# Side-chain changes in a minibinder against an acyl-CoA thioesterase

An exposed β-strand edge poses a mixed chemical problem: its backbone needs hydrogen-bond partners, while the side chains around it range from aromatic to charged. A 65-residue minibinder was modelled against such a site, bordered by helices and loops, on an acyl-CoA thioesterase from Pseudomonadota. All structures and outcomes described here came from computational prediction and assessment of the interface, and none was measured.

Target sequence: MKFTREITVRFEHCDAAGLMFYPRFFGLVNEMVEDWFAALGFSFRQMHLEAKKGVPTVKFDAQFGRPARMGDKLTQTLHMQEIGGASCTLKHEASVDGAPVAQFEQVIVYVDLAGMGPEPWPEPLRKAMAAYQERA

Starting binder sequence: RRRRYRVIAKPADSELVAPLAAEVEADPPEFPQIEPPDDIEVEITITATGPNSLSIDFRYRPAED

Folding the sequences together gives this model.
Amino acid sequence: MKFTREITVRFEHCDAAGLMFYPRFFGLVNEMVEDWFAALGFSFRQMHLEAKKGVPTVKFDAQFGRPARMGDKLTQTLHMQEIGGASCTLKHEASVDGAPVAQFEQVIVYVDLAGMGPEPWPEPLRKAMAAYQERA
Amino acid sequence: RRRRYRVIAKPADSELVAPLAAEVEADPPEFPQIEPPDDIEVEITITATGPNSLSIDFRYRPAED
């Protein structure tokens, strides 16, 4: 299953020509990941403020296609390609009217915030994440 | 007490990579990560991997290193 949202490309995302400035994608990706964990029942508030854990990024690969324009409806999807003991590889896709705009591959790690030490995914969280794994 | 971010662009003059490196240098955002503790240094390496592709590596370590 893929986690999906649609946003409208806003003035704040764009350069003077009205085209989305590509570094702004990374904020949208952060929102997707935060929203995904909230939908799994493990919000960033619970994770950071209560449990003192986090899911920092260690690797991010990006490929850019056609530009998005101010006012476009950008569809974002996220799914899990692979999960390790403490790590997870996420695939992000962004499109406008079915045409590819950007693709990202992101590796996150479950850590204790005190020293950024990796820890195994809690079993309930790992099970919830598995619903978003794409079949190989 | 500022968070410690170190940004490396490869190559430094890449038209694809340089704008992102400048954004991160000017405003070290929580992108694409959570806010690390104040005693953690984050090294961010941004590498051009093709004409329209790039890779970002994040390395987290104690600030005294």

Each variant was made from the best design so far, initially the starting binder.

## The third strand, helices and adjoining loops

The first variant combined Gln33→Asn, in a binder loop, with Ser55→Thr, in the third strand. Gln33 had grazed target Asn30 and Thr57, and Ser55 had hydrogen-bonded to target Lys59 and Asp61. With both changes in place, the binder was predicted to roughly match the starting design, which was retained. Asn33 rested against target Pro56, while Thr55, which also carries a hydroxyl, kept the bond to target Asp61.

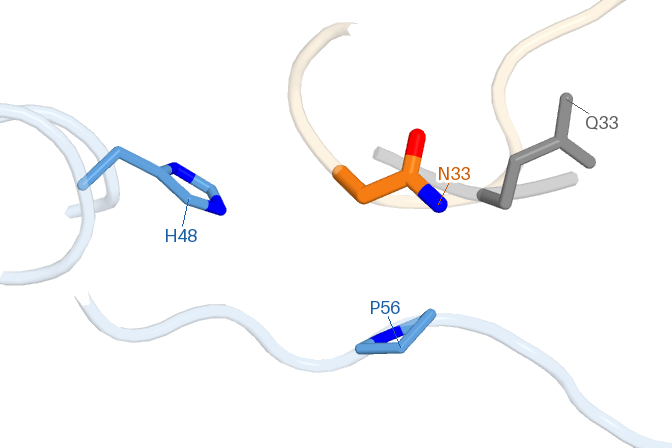
Gln33→Asn near target His48 and Pro56, with the old binder superimposed on the new pose (old side chain gray, new orange, target residues blue). The close-ups each come from a single predicted structure, whose polar contacts are dashed; a bond that most other predictions lack is treated as absent in the text.

Leu20→Asn and Asp57→Asn came next. Leu20, in the first helix, had lain against target Tyr22, Pro23 and Phe26, whereas Asp57, in the third strand, had only brushed target Val58 and Lys59. Predicted binding went down sharply. The variant could not be placed reliably, so its contacts were unknown. A polar amide plausibly suited the hydrophobic patch poorly, although the two changes were not separated.

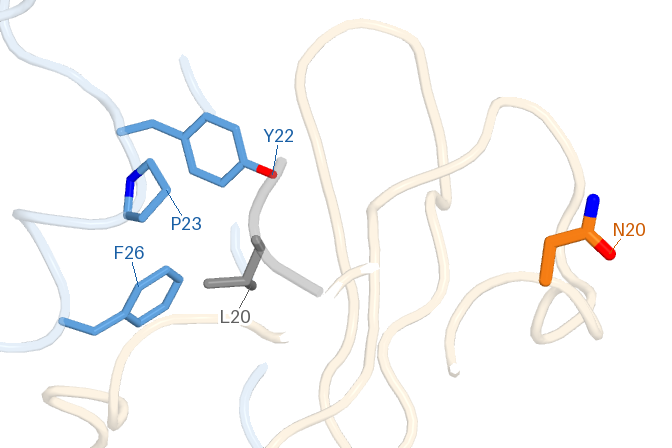
Leu20→Asn beside target Tyr22, Pro23 and Phe26, with the variant superimposed on the earlier pose.

Pro19→Ala replaced a first-helix residue that had touched target Phe21, and the accompanying Asp27→Arg altered a loop residue with no lasting target contact. This binder was expected to bind about as avidly as the best design so far, and neither change was kept. Ala19 met target Tyr22, perhaps trading one aromatic contact for another. Arg27 lay near target Arg24, a like charge, without evident net cost.

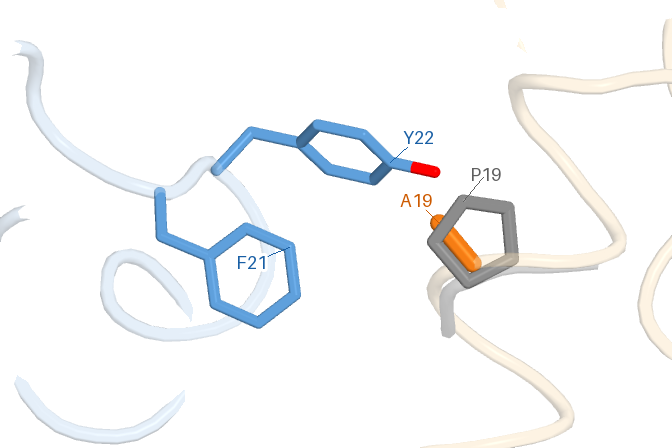
Pro19→Ala with target Phe21 and Tyr22.

Gln33→Asn was then evaluated alone, shortening the side chain that had grazed target Asn30 and Thr57. Modelled binding was about as strong as before, and glutamine stayed. Asn33 now lay against target Asn30 and Phe44, contacts that apparently added little in this setting.

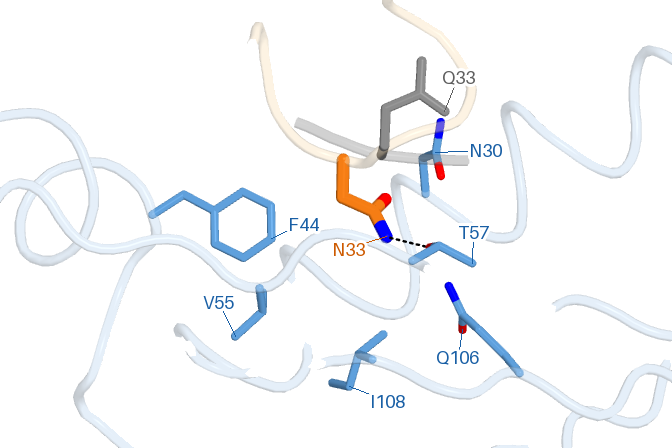
Gln33→Asn with target residues including Asn30, Phe44 and Thr57.

Pro32→Ala altered the second helix, where proline had made only glancing contact with target Asn30, Thr57 and Gln106. With alanine in place, the binder was predicted to outperform the starting design by a wide margin, and it became the best design so far. Ala32 formed a backbone-to-backbone hydrogen bond with target Thr57. Proline lacks an amide hydrogen, so supplying one probably enabled this pairing. Binder Phe31 and Gln33 also gained hydrogen bonds to target Asn30, and binder Ile34 exchanged target His48 for Leu113, although binder Ser55 lost its bond to target Asp61.

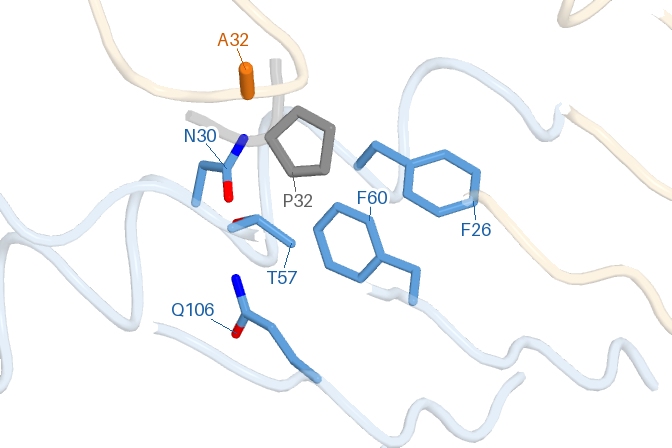
Pro32→Ala with target Phe26, Asn30, Thr57, Phe60 and Gln106.

On the Ala32 background, Gln33→Thr was paired with Tyr60→Leu. Gln33 had bonded to the backbone of target Asn30 and touched target Phe44; Tyr60, in the third strand, had bonded to the backbone of target Thr57 and touched target Val58 and Met116. Computed binding went down. Thr33 and Leu60 kept only packing, with target Asn30 and Met116 respectively, and the backbone bond of binder Ala32 disappeared. The lost hydrogen bonds offered a likely explanation, attributable to neither change alone.

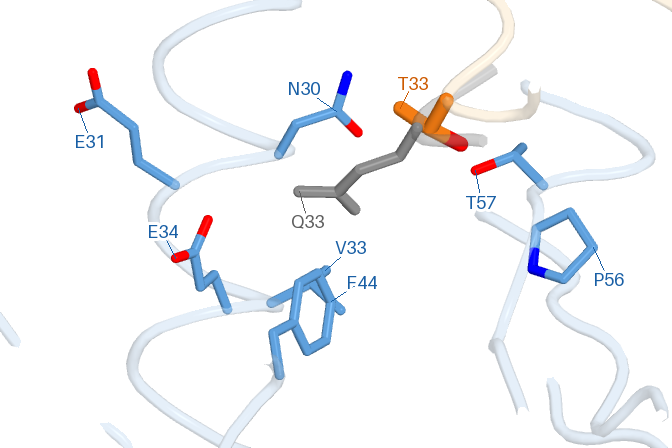
Gln33→Thr with target residues including Asn30, Phe44 and Thr57.

Leu16→Ile and Pro37→Ser affected separate loops. Leu16 had engaged target Tyr22, and Pro37 had rested on target Ala114 and Met116. This binder was expected to bind less avidly than the best design so far. Ile16 preserved both the packing and the backbone hydrogen bond of leucine, but Ser37 made no persistent contact, and binder Pro36 left target Met116. Loss of the rigid, nonpolar proline was therefore the likelier cause, though it was not isolated.

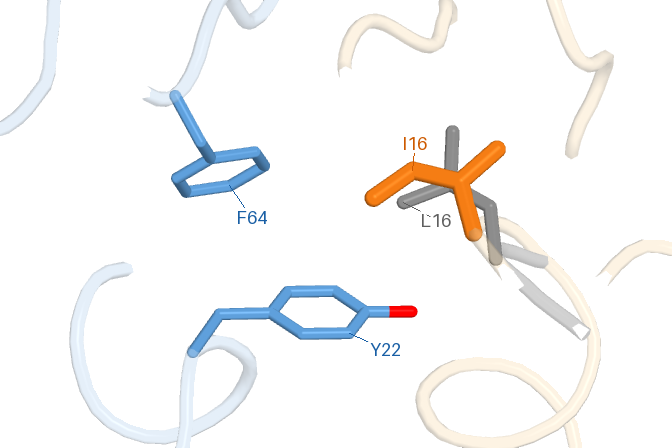
Leu16→Ile with target Tyr22 and Phe64.

Gln33→Asn and Ser55→Thr were evaluated together again, now alongside Ala32. Here Gln33 had engaged target Asn30 and Phe44, while Ser55 had only skimmed target Lys59, Phe60 and Asp61. The variant was predicted to bind more strongly than the best design so far, and both changes were carried forward. Asn33 kept the packing of glutamine without its hydrogen bond, and Thr55 settled against target Asp61. Binder Leu20 lost a backbone bond to target Tyr22, and binder Asp57 a salt bridge to target Lys59. These contacts did not readily explain the gain, although threonine's preference for strands may have helped. Because the same pair had been neutral earlier, its benefit appeared to depend on Ala32.

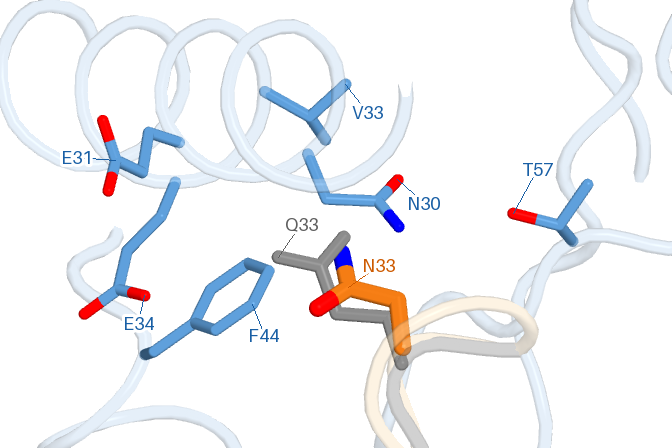
Gln33→Asn with target residues including Asn30, Val33 and Phe44.

## The flanks of the interface

Asn33→Lys was combined with Ile40→Lys, in the second strand. Asn33 had lain against target Asn30 and Phe44, and Ile40 against target Met116. With both lysines in place, the binder was predicted to fall far short of the best design so far. Lys33 retained only target Asn30, Lys40 scarcely reached target Gly115, and binder Glu30 and Ala32 lost their backbone bonds to the target. Charge was probably a poor match for one or both nonpolar contacts.

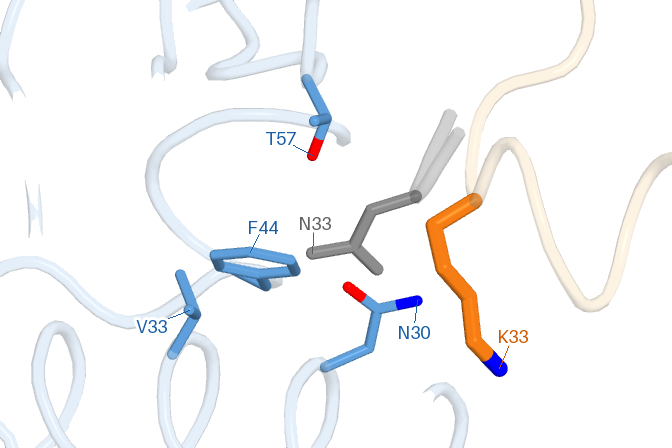
Asn33→Lys with target Asn30, Val33, Phe44 and Thr57.

Val17→Leu enlarged a first-helix residue that had lightly touched target Tyr22. Predicted binding stayed about level, and valine was retained. Leucine made the same marginal contact, suggesting that the extra bulk found nothing to fill.

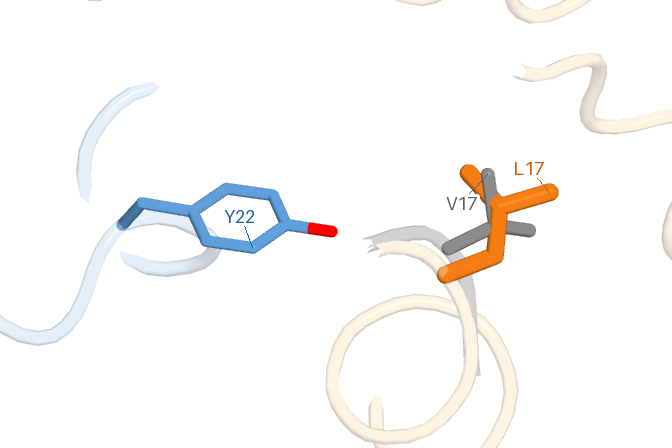
Val17→Leu with target Tyr22.

Ile34→Val trimmed a loop residue that had sat among target Pro56, Leu113 and Met116. The binder was expected to bind about as avidly as the best design so far, which kept isoleucine. Val34 no longer reached target Leu113, but the remaining hydrophobic contacts apparently sufficed.

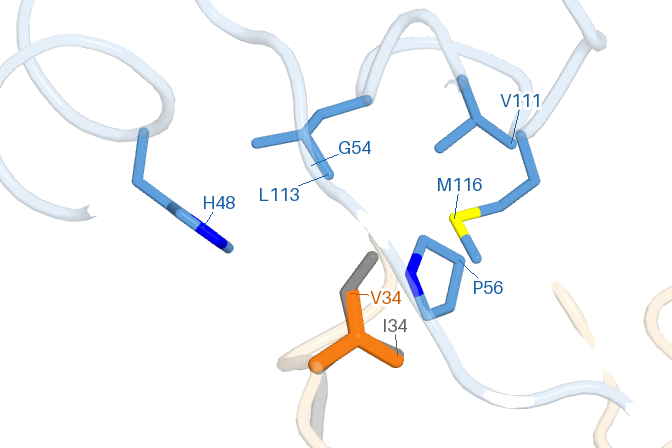
Ile34→Val with target residues including Pro56, Leu113 and Met116.

## The helical face and the paired strand

Glu23→Arg and Phe58→Glu were made together. Glu23, in the first helix, had formed a salt bridge with target Arg24 and touched target Phe21 and Pro23. Phe58, in the third strand, had covered target Thr57, Val58 and Phe60. On evaluation, modelled binding was far weaker than for the best design so far. Arg23 placed a positive charge beside target Arg24. Glu58 kept the backbone pairing with target Val58 but packed only against target Thr57, and binder Ala32 lost its backbone bond. Both repulsion and lost aromatic packing could have contributed.

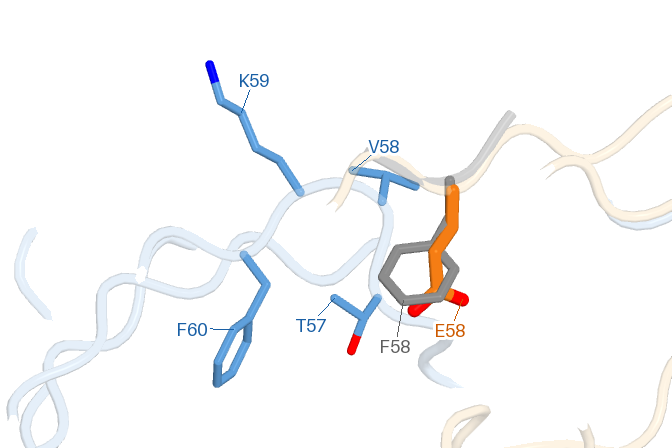
Phe58→Glu with target Thr57, Val58, Lys59 and Phe60.

Leu16→Met and Leu20→Glu replaced two leucines that had shared target Tyr22, with Leu20 also meeting target Pro23 and Phe26. With these changes, the binder was predicted to greatly underperform the best design so far. Neither new residue held a target contact, and binder Pro19 and Glu23 came away from target Phe21. As with Asn20, a polar residue on this hydrophobic patch was the probable cause, but again a second change accompanied it.

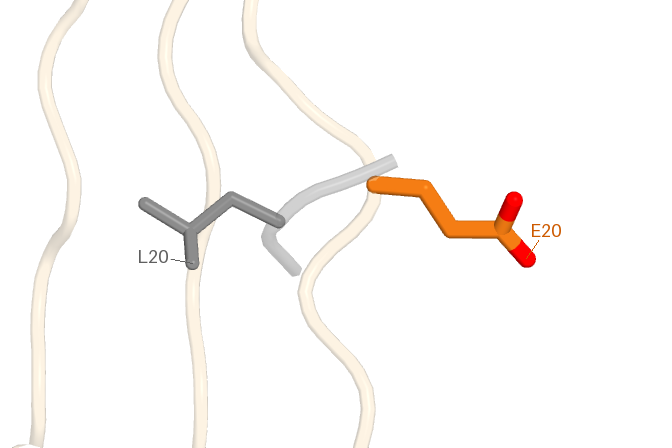
Leu20→Glu, with the old binder superimposed on the new pose and no target residue near enough to be drawn.

Phe58→Lys, made alone, replaced the ring that had covered target Thr57, Val58 and Phe60. Predicted binding dropped steeply. Lys58 retained only the backbone pairing with target Val58, and binder Phe31 and Ala32 lost their backbone bonds to the target. The ring thus seemed both to supply packing and to help seat the second helix.

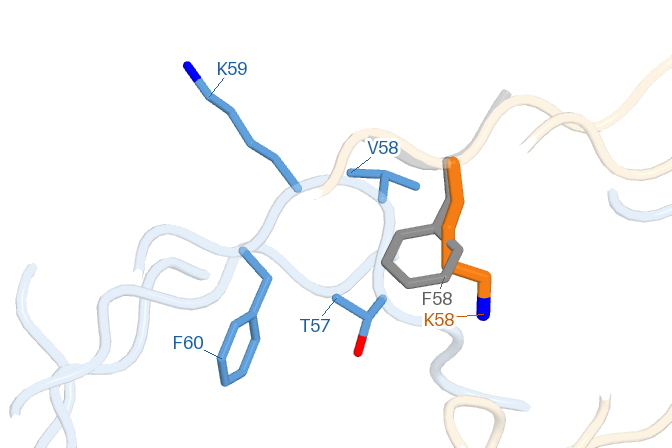
Phe58→Lys with target Thr57, Val58, Lys59 and Phe60.

Glu23→Ala, at the salt bridge with target Arg24, was combined with Phe58→Glu, at the ring beside target Phe60. This binder was expected to bind far less avidly than the best design so far. Ala23 merely grazed target Pro23. Glu58 touched target Thr57 and Val58 but not Phe60, and binder Ala32 again lost its bond. A large decline therefore did not require arginine at binder position 23, although the value of the salt bridge itself remained unresolved.

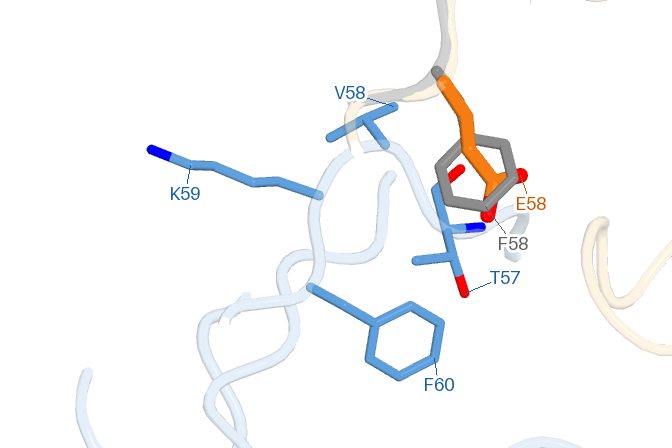
Phe58→Glu beside target Thr57, Val58, Lys59 and Phe60.

Glu30→Asn was evaluated in the second helix, where the backbone of Glu30 had hydrogen-bonded to target Asn30. The binder was predicted to bind about as strongly as the best design so far, and glutamate stayed. The bond persisted, presumably because it did not involve the binder's side chain.

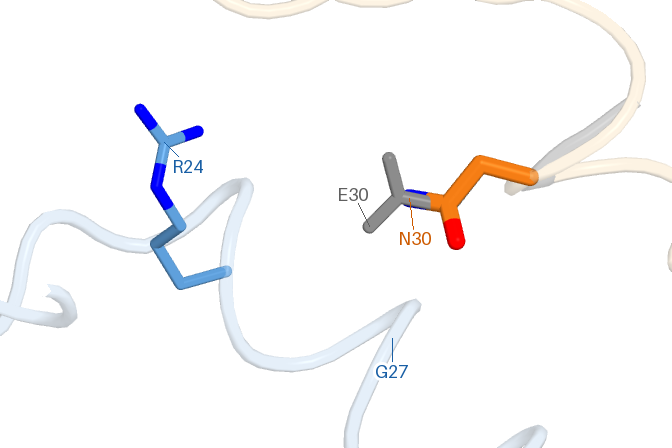
Glu30→Asn with target Arg24 and Gly27.

## The whole interface

The best design overall carried Pro32→Ala, Gln33→Asn and Ser55→Thr. Its interface was modelled with confidence, and its predicted binding was far better than that of the starting design.

Final binder sequence: RRRRYRVIAKPADSELVAPLAAEVEADPPEFANIEPPDDIEVEITITATGPNSLTIDFRYRPAED

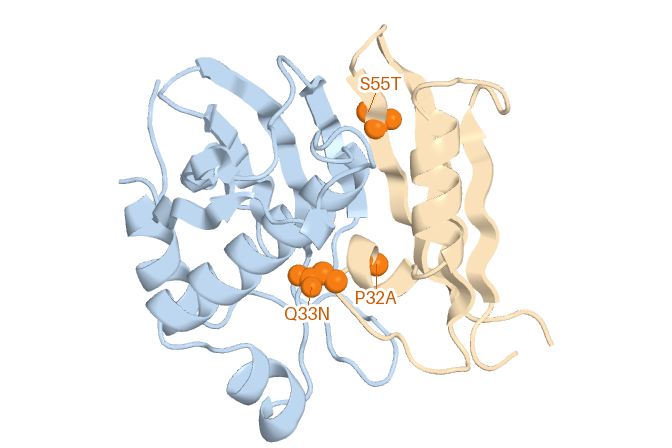
The final complex, with the target pale blue, the binder pale orange and the side chains that differ from the start as orange spheres.

The predictions favored a binder strand paired with the target's edge through Leu54, Ile56 and Phe58, with the aromatic ring at position 58 preserved. They also favored a free backbone amide at binder position 32, supplied by alanine, and in that setting Asn33 together with Thr55. Evidence from paired changes, necessarily less certain, supported keeping binder Leu20 on target Tyr22, Pro23 and Phe26, nonpolar Pro37 and Ile40 by target Met116, Tyr60 bonded to target Thr57, and Glu23 opposite target Arg24. Binder positions 17, 30 and 34 tolerated the modest changes tried. The predictions argued against proline at binder position 32, either charge at 58 and, more tentatively, polar residues at 20 or 37 and the lysine pair at 33 and 40.